# Side-chain swaps in a nanobody against an Elstera PepSY domain protein

A lysine, with its long, flexible and positively charged side chain, closes a helical stretch of the PepSY domain-containing protein from Elstera. That surface and the neighbouring loops formed the site for a designed nanobody. All structures and outcomes described here came from computation, and none was measured in the laboratory.

Target sequence: MLRFASAALALTLIAGGASAATLCKPAATPVSEDSVREMLTGKGYKDLKFGKDDGCMEAKGHNAAGKRVEIYIDPANGQIVKVKGE

Starting nanobody sequence: QVQLQESGGGLVQAGGSLRLSCAASGNISSINSMGWYRQAPGKEREFVAGIVGSVTFYADSVKGRFTISRDNAKNTVYLQMNSLKPEDTAVYYCAASDYRRGPFYWGQGTQVTVSS

Folding the sequences together gives this model.
Amino acid sequence: MLRFASAALALTLIAGGASAATLCKPAATPVSEDSVREMLTGKGYKDLKFGKDDGCMEAKGHNAAGKRVEIYIDPANGQIVKVKGE
Amino acid sequence: QVQLQESGGGLVQAGGSLRLSCAASGNISSINSMGWYRQAPGKEREFVAGIVGSVTFYADSVKGRFTISRDNAKNTVYLQMNSLKPEDTAVYYCAASDYRRGPFYWGQGTQVTVSS
Repeated sequence: MLRFASAALALTLIAGGASAATLCKPAATPVSEDSVREMLTGKGYKDLKFGKDDGCMEAKGHNAAGKRVEIYIDPANGQIVKVKGE
Repeated sequence: QVQLQESGGGLVQAGGSLRLSCAASGNISSINSMGWYRQAPGKEREFVAGIVGSVTFYADSVKGRFTISRDNAKNTVYLQMNSLKPEDTAVYYCAASDYRRGPFYWGQGTQVTVSS
């Protein structure tokens, strides 16, 4: 009497955690806040306060028309990647 | 479409100088910024220098040695590289972007080799 023992192959589903992509990648040597301030001031932004958000350098302040803005800058290269409030 | 053409790479001894050029052509009125990146074998491409309006940005490793400048009449950006070190050996890429976050335009690259 020949019986094939079927070993049930347990498929372990490893759910990789969904990593939330940040808007910017952190930079090991970010560009200087002073250079970013100079660039933003030259574009007419004022009252700038700097922080970090979403992997980016974040500047909060006002545009030339006086509207409140939040500006996101790539810390690797000083590029503006997003502006909220304009 | 924007096309970027690098030139000025080559072989130089440590302590020497090179000047890279990048000429932009095509729909260049949309370009907001230009800059230089570099990639050594087995390494990730890294930022070197950039110019946005009249403001310049530099990686810490090149500050005081490299100078970026722009000639708007020629639509050309330059990278003056002084006091070169063997660690500066890489393919140097010109990059440009428009006034909003959009695709980066890249040149084909120019090899810089610094011998000790």

Residues are numbered sequentially along each chain, without an antibody numbering scheme. Each trial was made on, and compared with, the best design so far, called the parent. The first parent was the starting nanobody, which had no reliable predicted position on the target.

Trial 1. The swaps S33L in CDR1 and T56L in CDR2 made the modelled interface deteriorate. Both replaced a small hydroxyl-bearing side chain with leucine, adding nonpolar surface at the cost of hydrogen bonding. The variant could be placed no more reliably than the parent, so no contact explained the decline.

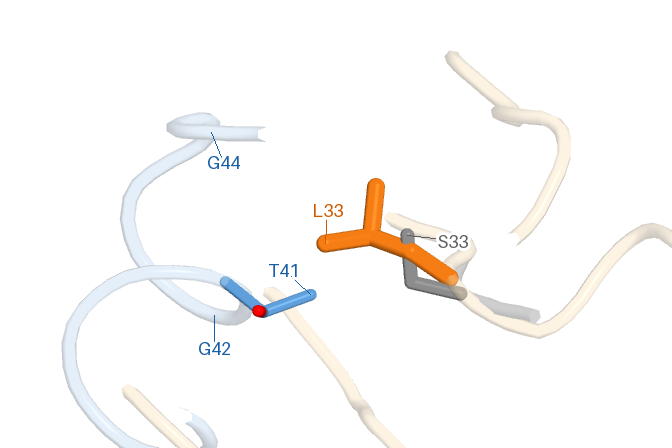
S33L near target Thr41, Gly42 and Gly44, with the old binder overlaid on the new pose; close-ups show the old side chain in gray, the new in orange and target residues in blue. The close-ups each come from a single predicted structure, whose polar contacts are dashed; some don't hold up in repeat predictions, and the text doesn't count them.

Trial 2. With S33I and T56V at the same positions, the modelled interface again deteriorated. Valine is nearly threonine's shape without the hydroxyl, and isoleucine is likewise branched and nonpolar. The docking remained uncertain, and although both hydrophobic pairs had fared poorly, neither showed which position was responsible.

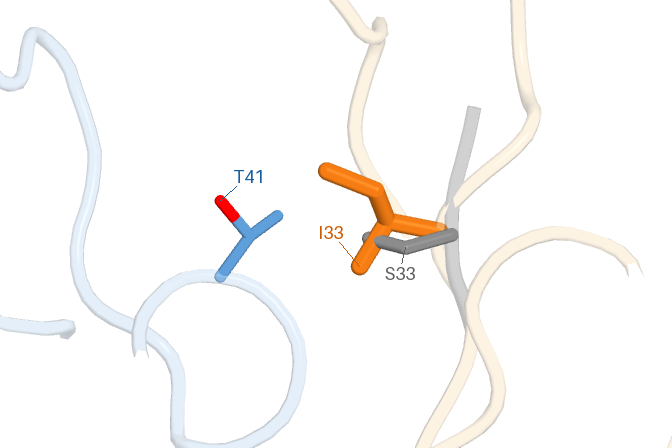
S33I near target Thr41, with the old binder overlaid on the new pose.

Trial 3. The single swap S97I, in CDR3, led to a deterioration of the modelled interface. There was no dependable pose from which to read a cause. Since the swap stood alone, however, it suggested that a branched hydrocarbon suited this position less well than a small polar group.

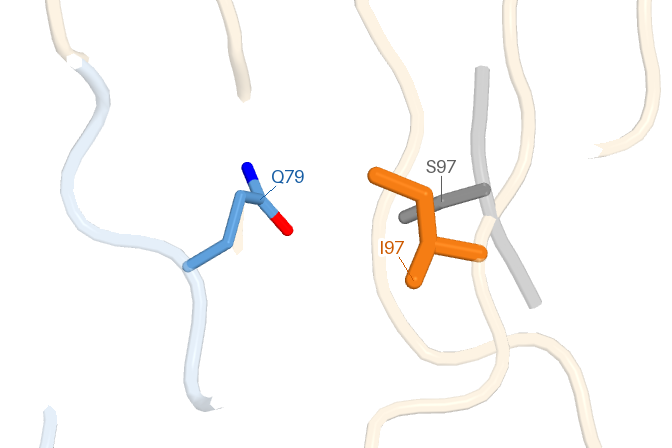
S97I beside target Gln79.

Trial 4. T56Y and F57N were made together in CDR2, and the modelled interface deteriorated. In effect an aromatic ring moved one place along the loop, leaving a small amide where phenylalanine had been. With the binder still unplaced, the effect of adding one ring could not be separated from that of removing the other.

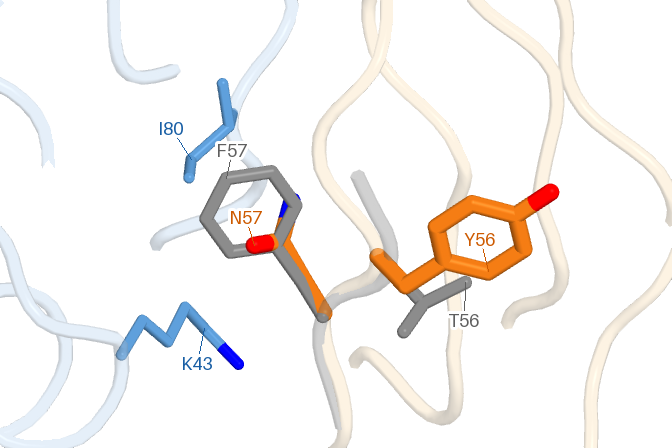
T56Y and F57N near target Lys43 and Ile80, with the old binder overlaid on the new pose.

Trial 5. V52Y, in CDR2, left the modelled interface about level with the parent's. It did yield a readable pose, in which binder Tyr52 lay against target Met39 and Lys43 and hydrogen-bonded to the lysine. A ring with a polar tip is a reasonable match for a methionine beside an amine, but these contacts brought no overall gain and the swap was not kept.

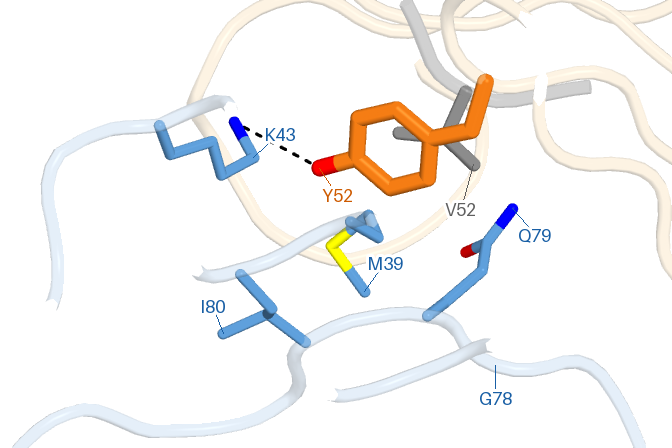
V52Y with target Met39, Lys43 and Gly78 to Ile80.

Trial 6. The modelled interface deteriorated when V52M was combined with F104Y in CDR3. Methionine offered a flexible nonpolar chain with no good hydrogen-bonding partner for a lysine, while tyrosine added a hydroxyl to an existing ring. No trustworthy pose emerged, and the loss could not be assigned to either swap.

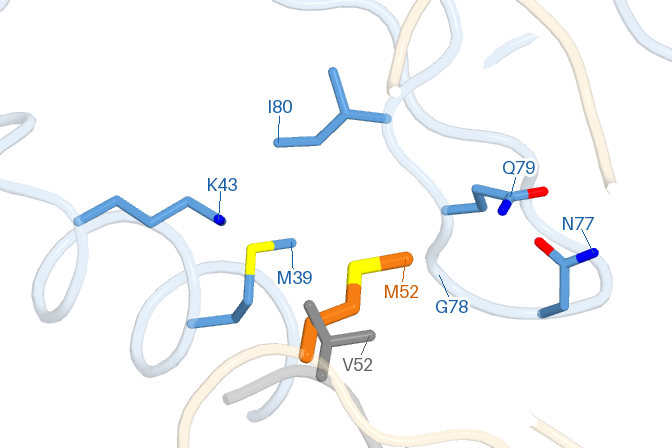
V52M with target Met39, Lys43 and Asn77 to Ile80.

Trial 7. V55Y in CDR2 and F104P in CDR3 produced no appreciable change in the modelled interface. One swap added a large ring, and the other removed one while constraining the backbone. The binder's position stayed unresolved, so this was weak evidence about what either site tolerated, and the parent was retained.

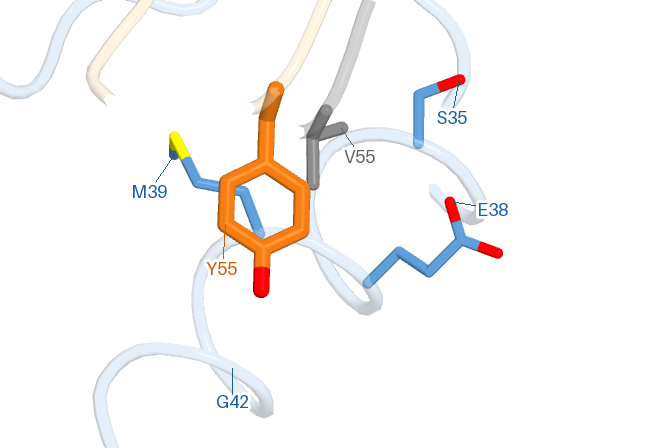
V55Y beside target Ser35, Glu38, Met39 and Gly42.

Trial 8. After N32S and S33G in CDR1, the modelled interface was much as before. Neither of the smaller residues made a lasting contact with the target. Trimming the loop apparently cost little but supplied nothing new to hold it in place, and the pair was set aside.

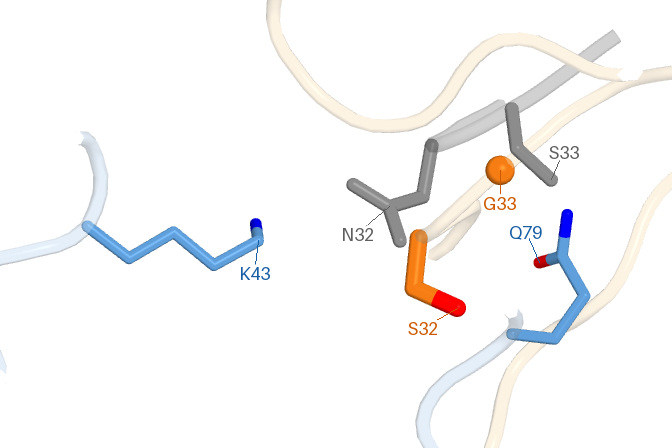
N32S and S33G near target Lys43 and Gln79.

Trial 9. P103R, in CDR3, also left the modelled interface essentially unchanged. Exchanging a rigid proline for a long, positively charged arginine is chemically drastic, yet the docking remained ambiguous and no partner for the charge could be identified. The swap was not carried forward.

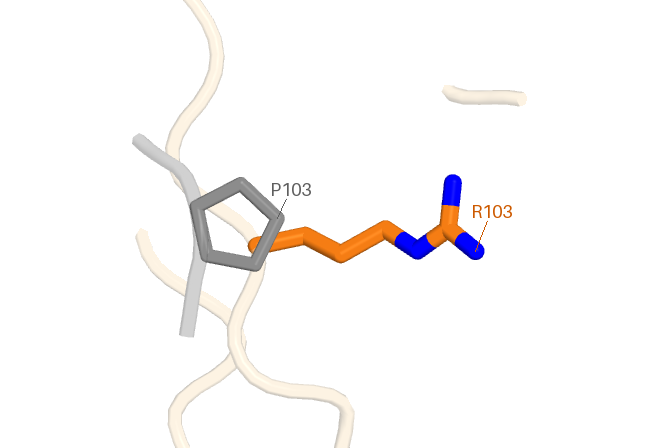
P103R, with the old binder overlaid on the new pose and no target residue close enough to be drawn.

Trial 10. Two adjacent tyrosines, introduced by N32Y and S33Y, caused the modelled interface to deteriorate. Tyrosine is common in antibody binding sites because it can both pack and hydrogen-bond, but this pair gave no credible pose. Crowding in CDR1 was one possible reason, though no contacts were available to confirm it.

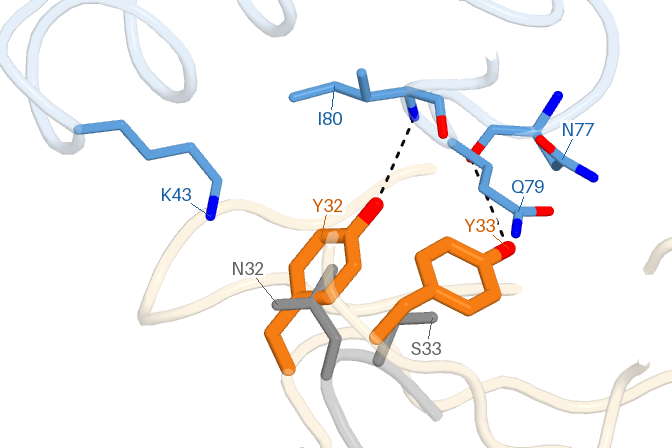
N32Y and S33Y with target Lys43, Asn77, Gln79 and Ile80.

Trial 11. S97N and P103I, both in CDR3, improved the modelled interface. The binder now adopted a defined position, with its Asn97 resting against target Gln79 and hydrogen-bonding both to that residue and to the backbone of Ile80. An amide reaches further than serine's hydroxyl and can donate and accept at once, which suits such a polar edge. Binder Ile103 had no persistent contact, so the asparagine seemed the likelier contributor, although removing the proline may have helped by altering the loop. Both swaps passed into the new parent.

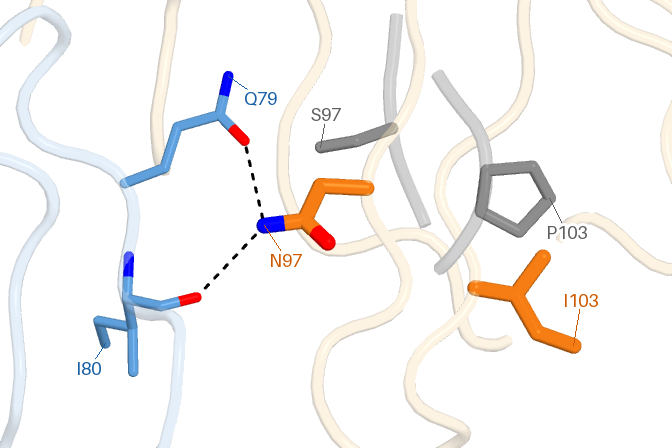
S97N and P103I with target Gln79 and Ile80.

Trial 12. With F57W in CDR2 and F104Q in CDR3, the modelled interface deteriorated. In the parent, binder Phe57 had nestled against target Val31, Ser35, Asn77 and Gly78, whereas Phe104 only grazed Gln79. The variant could no longer be placed with confidence. The larger indole may have fitted poorly between the helix and the loops, but the loss of Phe104 could also have unsettled CDR3.

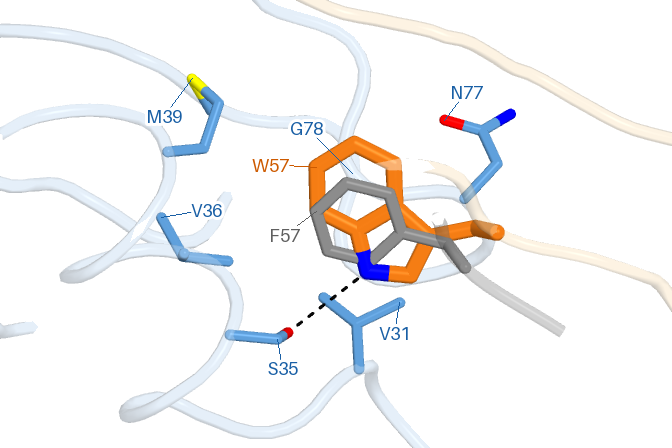
F57W among target Val31, Ser35, Val36, Met39, Asn77 and Gly78.

Trial 13. V52D alone improved the modelled interface by a wide margin. The parent's Val52 had simply packed against target Met39; aspartate preserved that contact and added a salt bridge to Lys43. Elsewhere, binder Val55 came to rest on target Ser35 and framework Asp60 formed a hydrogen bond to Thr29, while binder Tyr99 lost its contact with Val81. Charge pairing was the probable source of the gain. Tyrosine had reached the same lysine with a neutral group and brought no benefit, albeit in an earlier parent. The Asp52 variant became the parent.

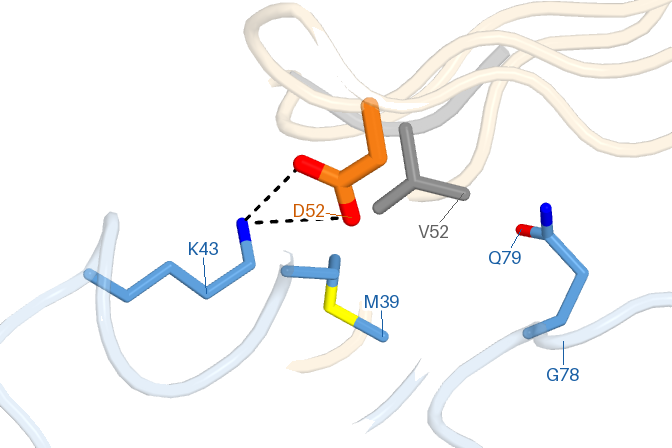
V52D with target Met39, Lys43, Gly78 and Gln79.

Trial 14. D52M together with N97L made the modelled interface deteriorate sharply. The swaps removed the carboxylate that paired with target Lys43 and the amide that bonded to Gln79 and the Ile80 backbone, and the pose became unreliable. Leucine is close to asparagine in size, which suggested that filling the space was not enough. How the damage divided between the two positions remained unknown.

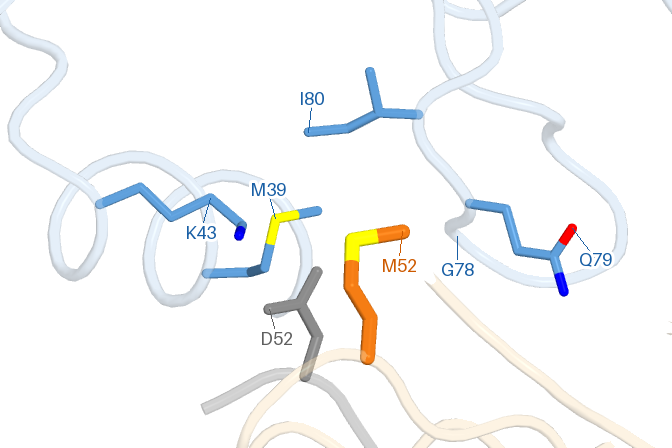
D52M with target Met39, Lys43 and Gly78 to Ile80.

Trial 15. The CDR1 swaps S30G and S33Q improved the modelled interface. Binder Ser33 had hydrogen-bonded to target Gln79; the longer Gln33 instead lay along Gln79 and Ile80 and bonded to the backbone of Gly78 and Ile80. In CDR3, Tyr99 gained a hydrogen bond to target Lys43, and Arg100 gained one to Tyr45. Position 30 had no steady contact before or after, so the glutamine's reach to the main chain was the more plausible explanation, though it was never tested alone. Both swaps were carried forward.

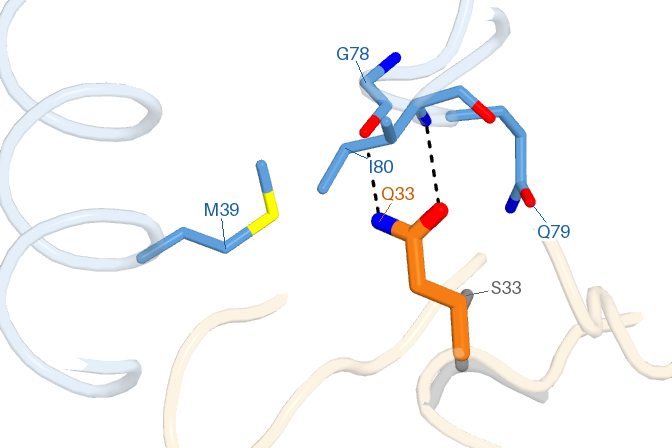
S33Q with target Met39 and Gly78 to Ile80, with the old binder overlaid on the new pose.

Trial 16. A large deterioration of the modelled interface followed N97T and G102F in CDR3. Binder Thr97 kept none of the asparagine's bonds to target Gln79 and Ile80. Phe102, replacing a glycine with no regular target contact, merely brushed Val31. The pose shifted, and the binder also lost the bonds from Gln33 to the target backbone and from Tyr99 to Lys43. Threonine may have been too short, or the loop may have needed glycine's flexibility, and either could have displaced the neighbouring contacts.

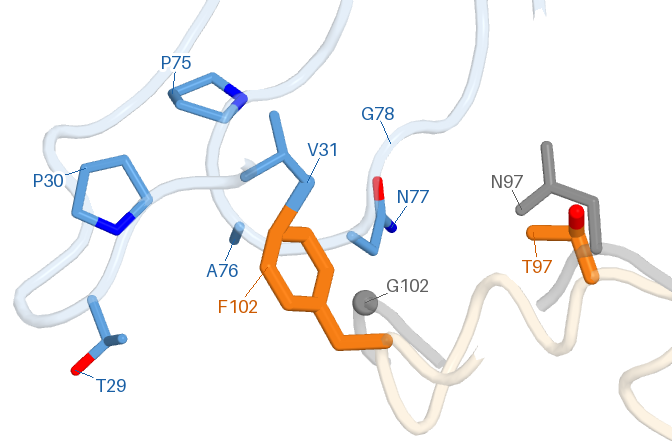
N97T and G102F with target Thr29 to Val31 and Pro75 to Gly78, with the old binder overlaid on the new pose.

The best design was the one from trial 15, carrying S30G, S33Q, V52D, S97N and P103I. Its modelled interface was far better than that of the starting nanobody and was predicted with confidence.

Final nanobody sequence: QVQLQESGGGLVQAGGSLRLSCAASGNISGINQMGWYRQAPGKEREFVAGIDGSVTFYADSVKGRFTISRDNAKNTVYLQMNSLKPEDTAVYYCAANDYRRGIFYWGQGTQVTVSS

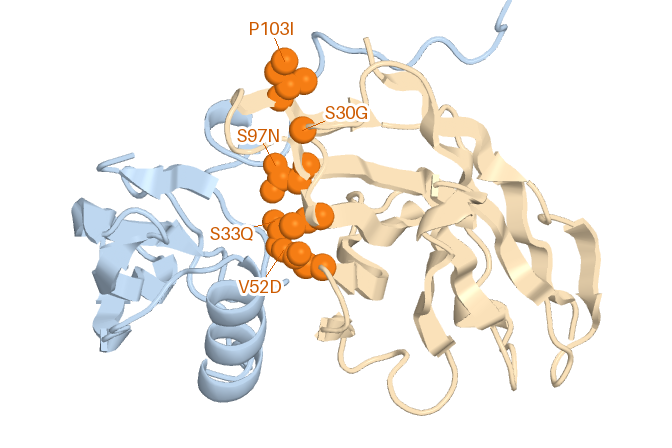
The whole final complex, with the target in pale blue, the binder in pale orange and side chains that differ from the start as orange spheres.

For this target, the predictions favored a short acidic side chain at binder position 52, lying against target Met39 and pairing with Lys43. This was the clearest gain from any single swap. They also favored amides facing the target loop from Gly78 to Ile80, with glutamine at binder position 33 and asparagine at 97 both reaching its backbone.

Several unchanged binder residues completed the modelled interface. Phe57 covered target Val31, Ser35, Met39, Asn77 and Gly78, and Val55 lay on the helix at Ser35, Glu38 and Met39. Tyr99 packed against target Ile80 and Val83 while bonding to Lys43, and Arg100 bonded to Tyr45 and formed a salt bridge with Glu86. From the framework, Phe47 touched target Asn77 and Asp60 bonded to Thr29.

The predictions disfavored isoleucine at position 97. Less certainly, because these swaps came in pairs, they argued against leucine or threonine there, hydrophobic or aromatic residues at 33, methionine at 52, replacement of Phe57 and a bulky ring at 102. Overall, they favored keeping the existing nonpolar packing and adding polar groups with the charge and length to meet a specific partner.